Student: The target is a hemerythrin-like domain-containing protein from Gammaproteobacteria.

Target sequence: MYTLEELQEQNNEISALCNVLAVLLEHPELRTNAFVCELLKRFREKVWMHLVFEDNPIYSELARHPDQAFSAVAEAFHDSAKEIRKRFAHYVKHACDPAAEQDLGEARAIIALIRERLAYESEQVFPLVRAHQQAGWRRD

Starting nanobody, numbered sequentially: QVQLQESGGGLVQAGGSLRLSCAASGSDVSKAWITWYRQAPGKQREWVATMYKSGIPLYASSVEGRFTLSRDNAKNTVYLQMNSLKPEDTAVYYCNLARNGKAYWGQGTQVTVSS

This is the structural model for those sequences.
């Protein structure tokens, strides 16, 4: 289980990888480049590990919080993650396969979705987790 | 004070269409994450779709291809166009607006799909 500080660091790392990959995807000649493929594998691993945190007990507790502002944000974040993981895994599985058709539109869409999710974390989820830890470490 | 009003529910036969609206006051939908949930009798609330702040939509696989989110910033309203409705889509539909570390729920609108 990751601490809030570790999750913020993962968010920053994944954001930086998104920025690099967004630039590299505009250069289709690099699609099968070994370095770019290694970055995609690292990106896949970090995103996957980060999204598994969304099943963390901290989110379950926030989702059950009696204040609906806390629970609604946690629920929206948690429930959408499975769909994002499926699209991401599907894309990354084929991204470095030279026999696979290139789909830059899907690549851009997936990076945009990951960016939106990271922004949601930093703007909505992390502040609620911090407020819960500061004010409500005593449940109820 | 943030308030959400859902509308557009009703009774429709399978294969039909409905358009739900979530009208917001007290908060700007273009600066928020808007989520539609639904809850059928005796079941837990189910995520349906999210309109991210940028306008990018994401759908649950059970509704993808049939439901479409859209946003009208001038009316401060998010829409859920529901096509090819099935009896299992029968539920109370709720919209949720998340912004600035807080989230708000509407009262819900009933959708009933008859076979």
């Amino acid at each position: 289980m990751y601490t809030l500080e570790e999750l913020q660091e993962q968010n920053n790392e994944i954001s930086a990888l998104c920025n690099v990959l967004a630039v590299l995807l505009e250069h289709p000649e690099l699609r099968t480049n070994a370095f770019v493929c290694e970055l995609l594998k690292r990106f896949r691993e970090k995103v996957w590990m980060h999204l598994v945190f969304e099943d963390n007990p901290i989110y379950s507790e926030l989702a059950r919080h009696p204040d609906q502002a806390f629970s609604a944000v946690a629920e929206a974040f948690h429930d959408s993650a499975k769909e994002i993981r499926k699209r991401f895994a599907h894309y990354v599985k084929h991204a470095c396969d030279p026999a696979a058709e290139q789909d830059l539109g899907e690549a851009r869409a997936i990076i945009a979705l990951i960016r939106e999710r990271l922004a949601y974390e930093s703007e909505q989820v992390f502040p609620l987790v911090r407020a819960h830890q500061q004010a409500g470490w005593r449940r109820d | 004070q943030v308030q959400l009003q859902e509308s557009g529910g009703g009774l429709v036969q399978a294969g039909g269409s409905l358009r739900l609206s979530c009208a917001a006051s007290g908060s700007d939908v273009s600066k928020a994450w808007i989520t539609w949930y639904r809850q059928a009798p005796g079941k837990q609330r189910e995520w349906v779709a999210t309109m991210y702040k940028s306008g990018i939509p994401l759908y649950a696989s059970s509704v993808e291809g049939r439901f479409t989110l859209s946003r009208d910033n001038a009316k401060n309203t998010v829409y859920l166009q529901m096509n090819s409705l099935k009896p299992e889509d029968t539920a109370v539909y709720y919209c949720n607006l998340a912004r600035n570390g807080k989230a708000y729920w509407g009262q819900g609108t009933q959708v009933t799909v008859s076979s």

Every structure and outcome here comes from a prediction of the interface, not from a lab measurement.

What happens with G101→F in the binder's CDR3?

Tutor: It is predicted to diminish binding. The backbone of G101 hydrogen-bonds to target Q124, whereas the mutant cannot be placed reliably. A phenyl ring may be too bulky where the loop lies so close to the helix.

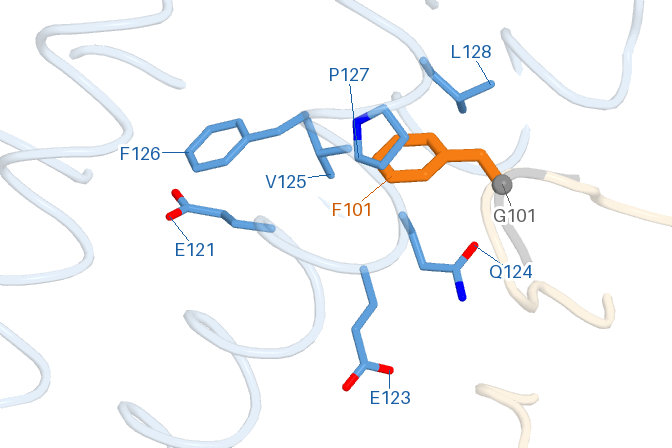
G101→F, overlaid on the baseline pose near target Q124 and P127, with the old side chain gray, the new one orange and target residues blue. Here and below, any dashes link polar atoms that lie close in one sampled model; the description keeps to bonds found in a majority of the models.

Student: And I56→F/P57→A, in CDR2?

Tutor: That is predicted to be harmless, with no gain, so the baseline stays. F56 keeps the isoleucine's contacts with target A112 and L113 and also reaches E116. P57 only grazes L113, and A57 makes no lasting contact, so the proline seems dispensable.

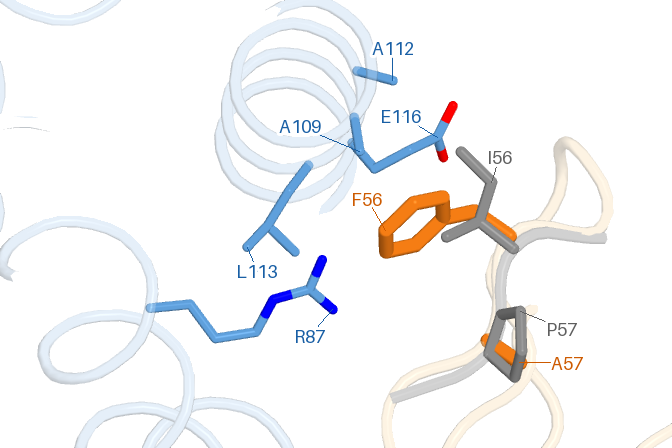
I56→F/P57→A beside target A112, L113 and E116.

Student: What about Y52→F/A103→L?

Tutor: Predicted binding is about the same. In CDR2, F52 lies against target L113 and E116 as the tyrosine does. In CDR3, the longer L103 trades target A72 for A69 and V73. The binder's Y37 and R45 gain hydrogen bonds while its N100 loses one, so the shifts may cancel. We keep the baseline.

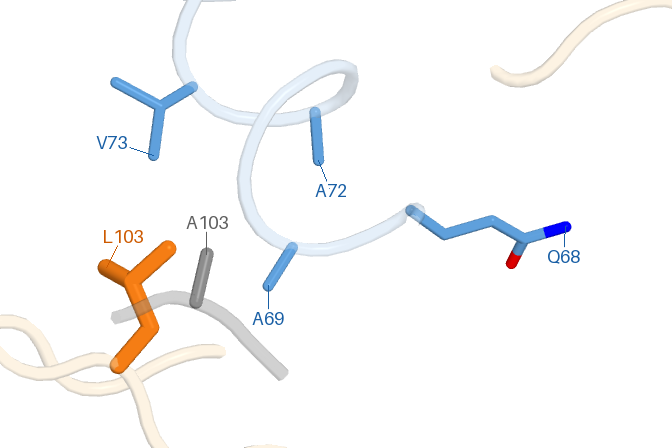
A103→L among target A69, A72 and V73.

Student: How does S54→G/N96→R/A103→N fare?

Tutor: It is expected to hurt badly. No dependable binding mode emerges. Glycine removes the hydroxyl with which binder S54 can bond to target E116, while positions 96 and 103, both beside target A72, bring larger polar groups to a nonpolar patch. Any of these could be responsible.

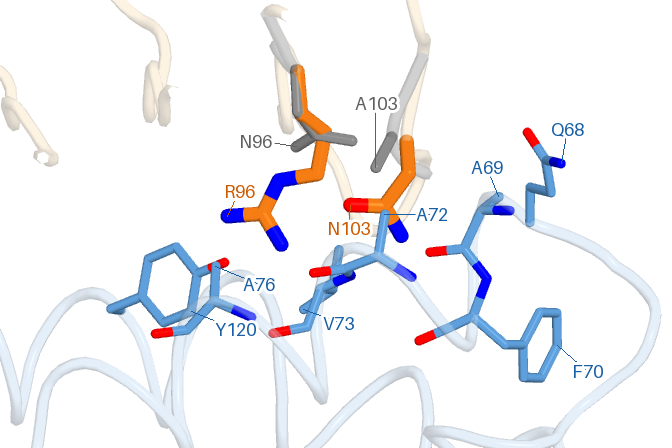
N96→R/A103→N, overlaid on the baseline pose near target A69, A72 and V73.

Student: What does I56→T do by itself?

Tutor: It is predicted to leave binding essentially unchanged, and is not kept. The isoleucine rests against target A112 and L113, while the smaller, more polar threonine just brushes L113 and E116. Close hydrophobic contact here apparently matters little.

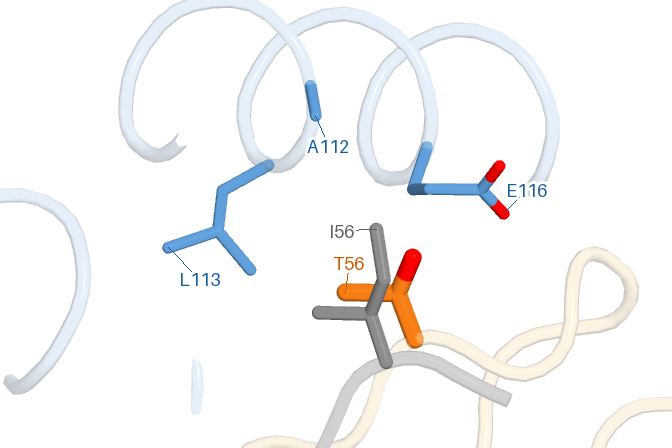
I56→T near target A112, L113 and E116.

Student: And W33→Y/Y52→F/I56→V?

Tutor: The set is predicted to be harmless but no better, so the baseline holds. In CDR1, W33 covers target A119, Y120, E123 and Q124. Tyrosine stays against Y120 and Q124 and hydrogen-bonds to E123 and the Y120 backbone, exchanging some surface for polar contacts. F52 retains target L113 and E116, while V56 leaves A112 and L113 for E116.

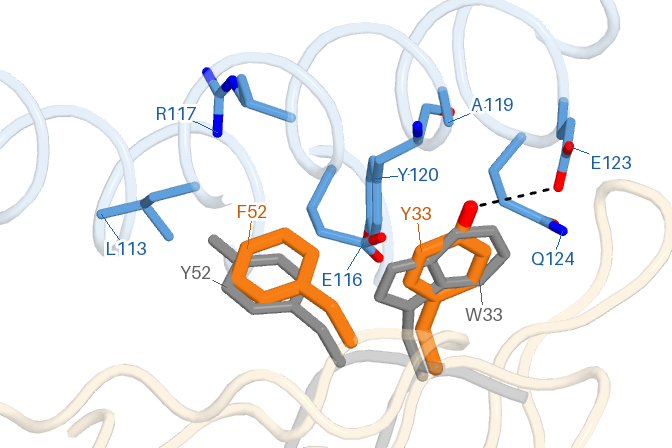
W33→Y/Y52→F facing target L113, E116, Y120 and E123.

Student: What of L58→F/G101→D/K102→N?

Tutor: This mutant is predicted to bind far more weakly. Its placement is too uncertain to read contacts from. In the baseline, L58 of CDR2 nestles among target E83, I84 and L113, G101 bonds to Q124, and K102 touches A69. A ring might crowd the first site, or aspartate might be repelled by target E123, but the changes cannot be separated.

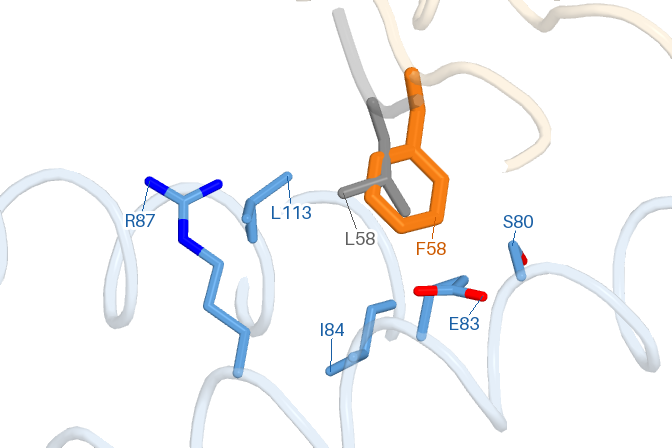
L58→F near target E83, I84 and L113.

Student: What happens with W33→H?

Tutor: It is predicted to boost binding, and becomes the baseline. Histidine gives up much of tryptophan's spread across target A119 to Q124, but stays against Y120 and hydrogen-bonds to E123. The backbone of binder R99 also gains a bond to target Q124. Since tyrosine reaches E123 too, in a mutant with no net gain, the smaller ring may matter as well as the bond.

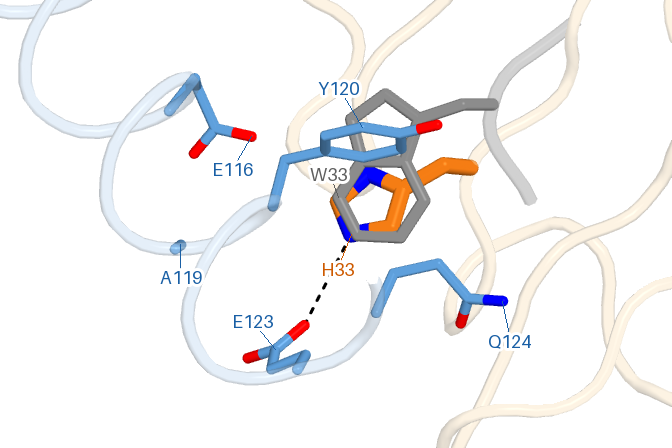
W33→H beside target Y120, E123 and Q124.

Student: From there, Y52→R/Y59→K/G101→R?

Tutor: These changes are predicted to be very harmful. The model finds no trustworthy arrangement. Baseline Y52 lies against target L113, E116 and Y120, Y59 skims E83, and the G101 backbone bonds to E123 and Q124. Despite the acidic neighbors, added positive charge does not pay here, perhaps because an aromatic contact is lost or CDR3 is crowded.

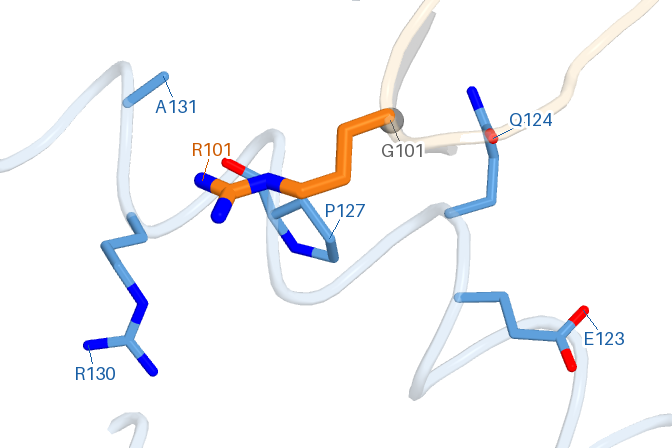
G101→R, overlaid on the baseline pose near target E123, Q124 and P127.

Student: And Y52→I alone?

Tutor: A large drop in binding is predicted. The mutant has no convincing docked position. Isoleucine is hydrophobic, but short and branched, so it probably cannot replace a flat ring spanning target L113, E116 and Y120.

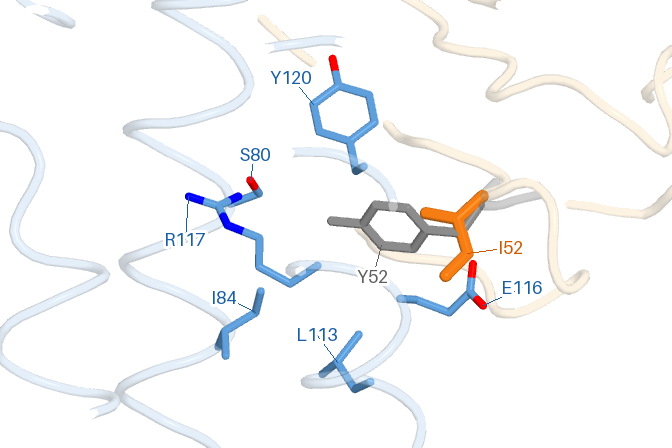
Y52→I, overlaid on the baseline pose near target L113, E116 and Y120.

Student: What about I56→Y/A98→E/R99→K?

Tutor: That is expected to hurt severely. The nanobody docks differently. Position 56 moves from target A112 and E116 to H90. In CDR3, A98 and R99 both contact target Q124 in the baseline, but E98 forms a salt bridge with R87, close to the like-charged E106, and K99 has no stable partner. The new salt bridge evidently does not make up for the original fit.

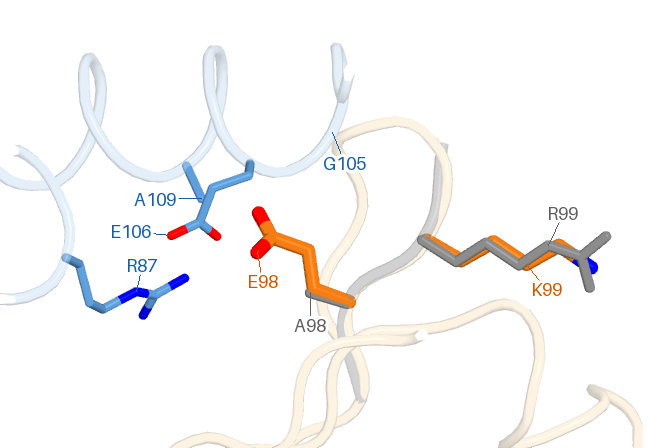
A98→E/R99→K near target R87 and E106, with the baseline binder superimposed on the mutant's pose.

Student: How does G101→A/K102→G do?

Tutor: The pair is predicted to be helpful and is carried forward. G101's backbone bonds to target E123 and Q124 disappear, as does K102's faint contact with Q124. Both new residues lightly touch target F70 and L128, and A101 also nears A131. Binder A103 gains F70, while Y37 and N96 bond to the backbones of target V73 and A69. Small residues may let the loop settle toward this hydrophobic patch, though neither change is tested alone.

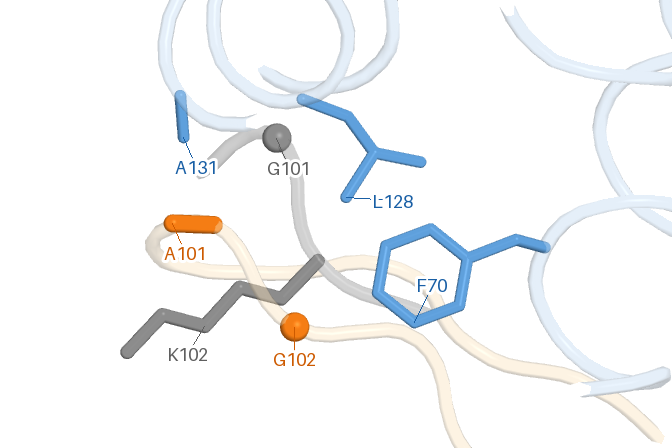
G101→A/K102→G near target F70, L128 and A131, with the baseline binder superimposed on the mutant's pose.

Student: And Y52→N/A98→Y/A103→M?

Tutor: This is predicted to diminish binding sharply. No reliable complex emerges. Asparagine removes the binder's ring from target L113, E116 and Y120. The other changes enlarge alanines: A98 sits near target V73, Q124 and L128, and A103 against A69 and F70. Losing the ring could suffice, though crowding may contribute.

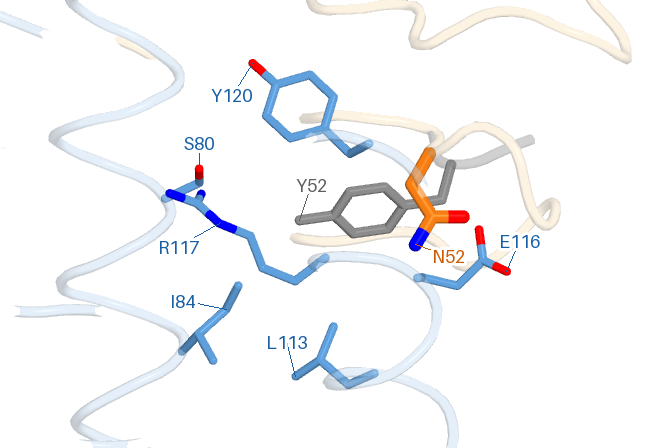
Y52→N, overlaid on the baseline pose near target L113, E116 and Y120.

Student: What comes of D28→T/N96→V/N100→G?

Tutor: This mutant is predicted to bind more tightly, making it the new baseline. Position 28, in CDR1, stays clear of the target. V96 swaps a hydrogen bond to the target's A69 backbone for light contact with A69, A72 and V73, nonpolar company that plausibly suits valine. G100 brushes target P127 and L128, where asparagine has no lasting contact. Binder T35 gains target A76 and A98 gains Q124, but Y37 loses its hydrogen bonds. These contacts do not reveal which change helps.

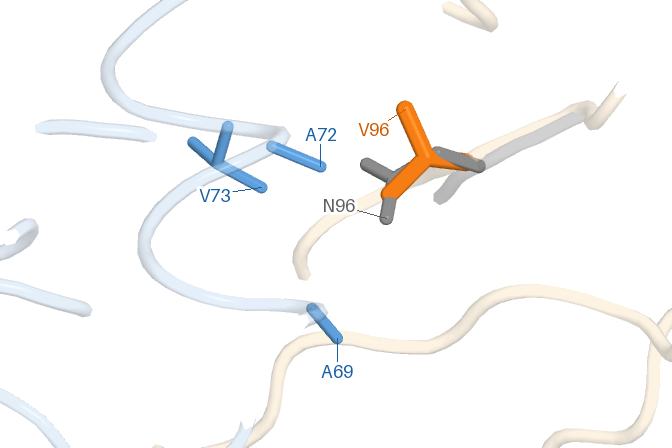
N96→V beside target A69, A72 and V73.

Student: What about Y52→F/S54→L?

Tutor: It is predicted to be strongly harmful. The binder's position becomes uncertain. In the baseline, Y52 lies against target E116 and Y120, and S54 bonds to E116 through both backbone and side chain. Leucine would put a greasy group by that carboxylate, a plausible cost, but the tyrosine's hydroxyl goes too.

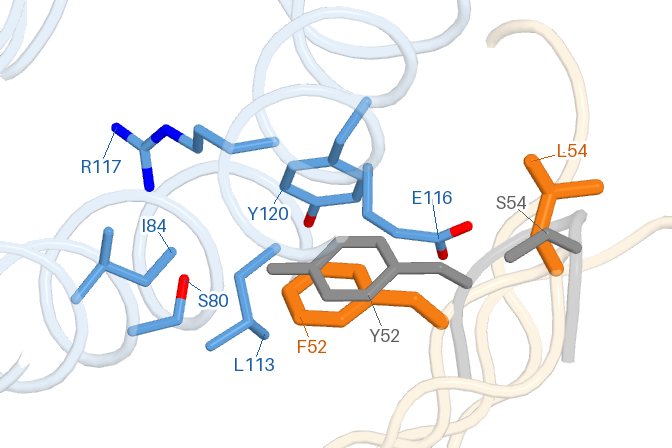
Y52→F/S54→L near target E116 and Y120.

Student: And Y52→F/A98→L?

Tutor: Much weaker binding is predicted. F52 keeps target E116 and Y120 and adds L113. L98 reaches V73 and Y120 and still touches Q124, but lacks alanine's backbone bond to it. Binder H33 also loses its backbone bond to Q124. Leucine may be wedging the surfaces apart, although Y52→F, tolerated in earlier mutants, could cost more in this baseline.

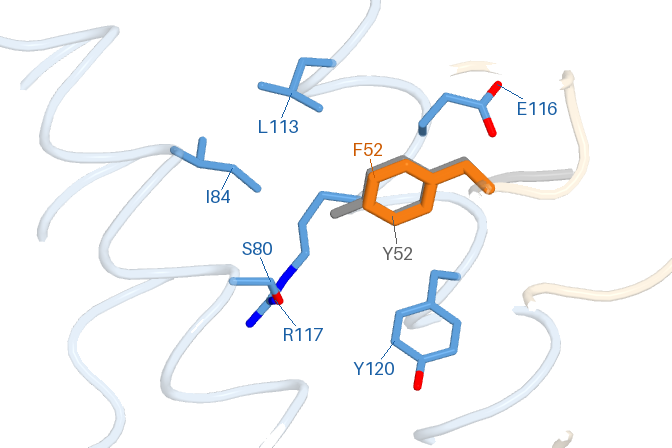
Y52→F near target L113, E116 and Y120.

Student: Which design comes out best overall?

Tutor: The one carrying D28→T/W33→H/N96→V/N100→G/G101→A/K102→G. It is predicted to bind far more tightly than the start, with a confidently modelled interface.

Final sequence: QVQLQESGGGLVQAGGSLRLSCAASGSTVSKAHITWYRQAPGKQREWVATMYKSGIPLYASSVEGRFTLSRDNAKNTVYLQMNSLKPEDTAVYYCVLARGAGAYWGQGTQVTVSS

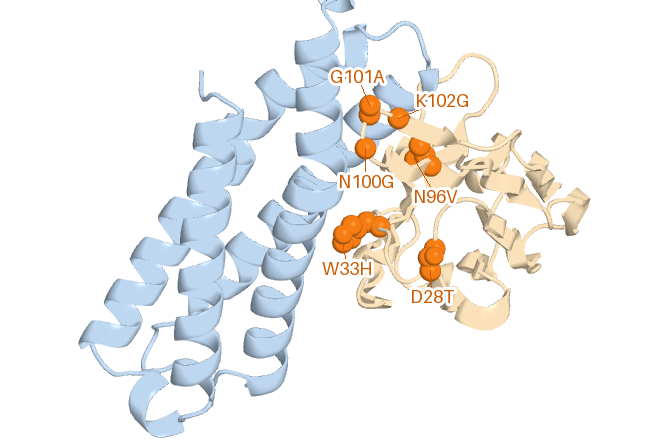
The whole final complex, with the target pale blue, the binder pale orange and side chains that differ from the start as orange spheres.

Student: So what does this target want from a binder?

Tutor: Along the target helix from E116 to Q124, the predictions favor aromatic contact combined with polar partners. Binder H33 lies against Y120 and bonds to E123, K53 forms a salt bridge with E123, and S54 bonds to E116. Position 52 wants a ring, with tyrosine the safest, while position 56 tolerates variety.

On the neighboring target surface, binder R45 pairs with E75, W47 covers A76 to E83, L58 sits among E83, I84 and L113, and Y37 and W105 rest against A72 and A69. These persist throughout, though only L58 is ever varied, and never alone.

In CDR3, the predictions favor small, uncharged residues: valine at 96, alanine at 98 against target Q124, and glycine or alanine from 100 to 103, near target F70 and L128. They argue against losing the ring at 52 or putting bulk at 101. With less certainty, since these changes come in groups, they also disfavor enlarging 98, replacing S54, or placing charge at 101.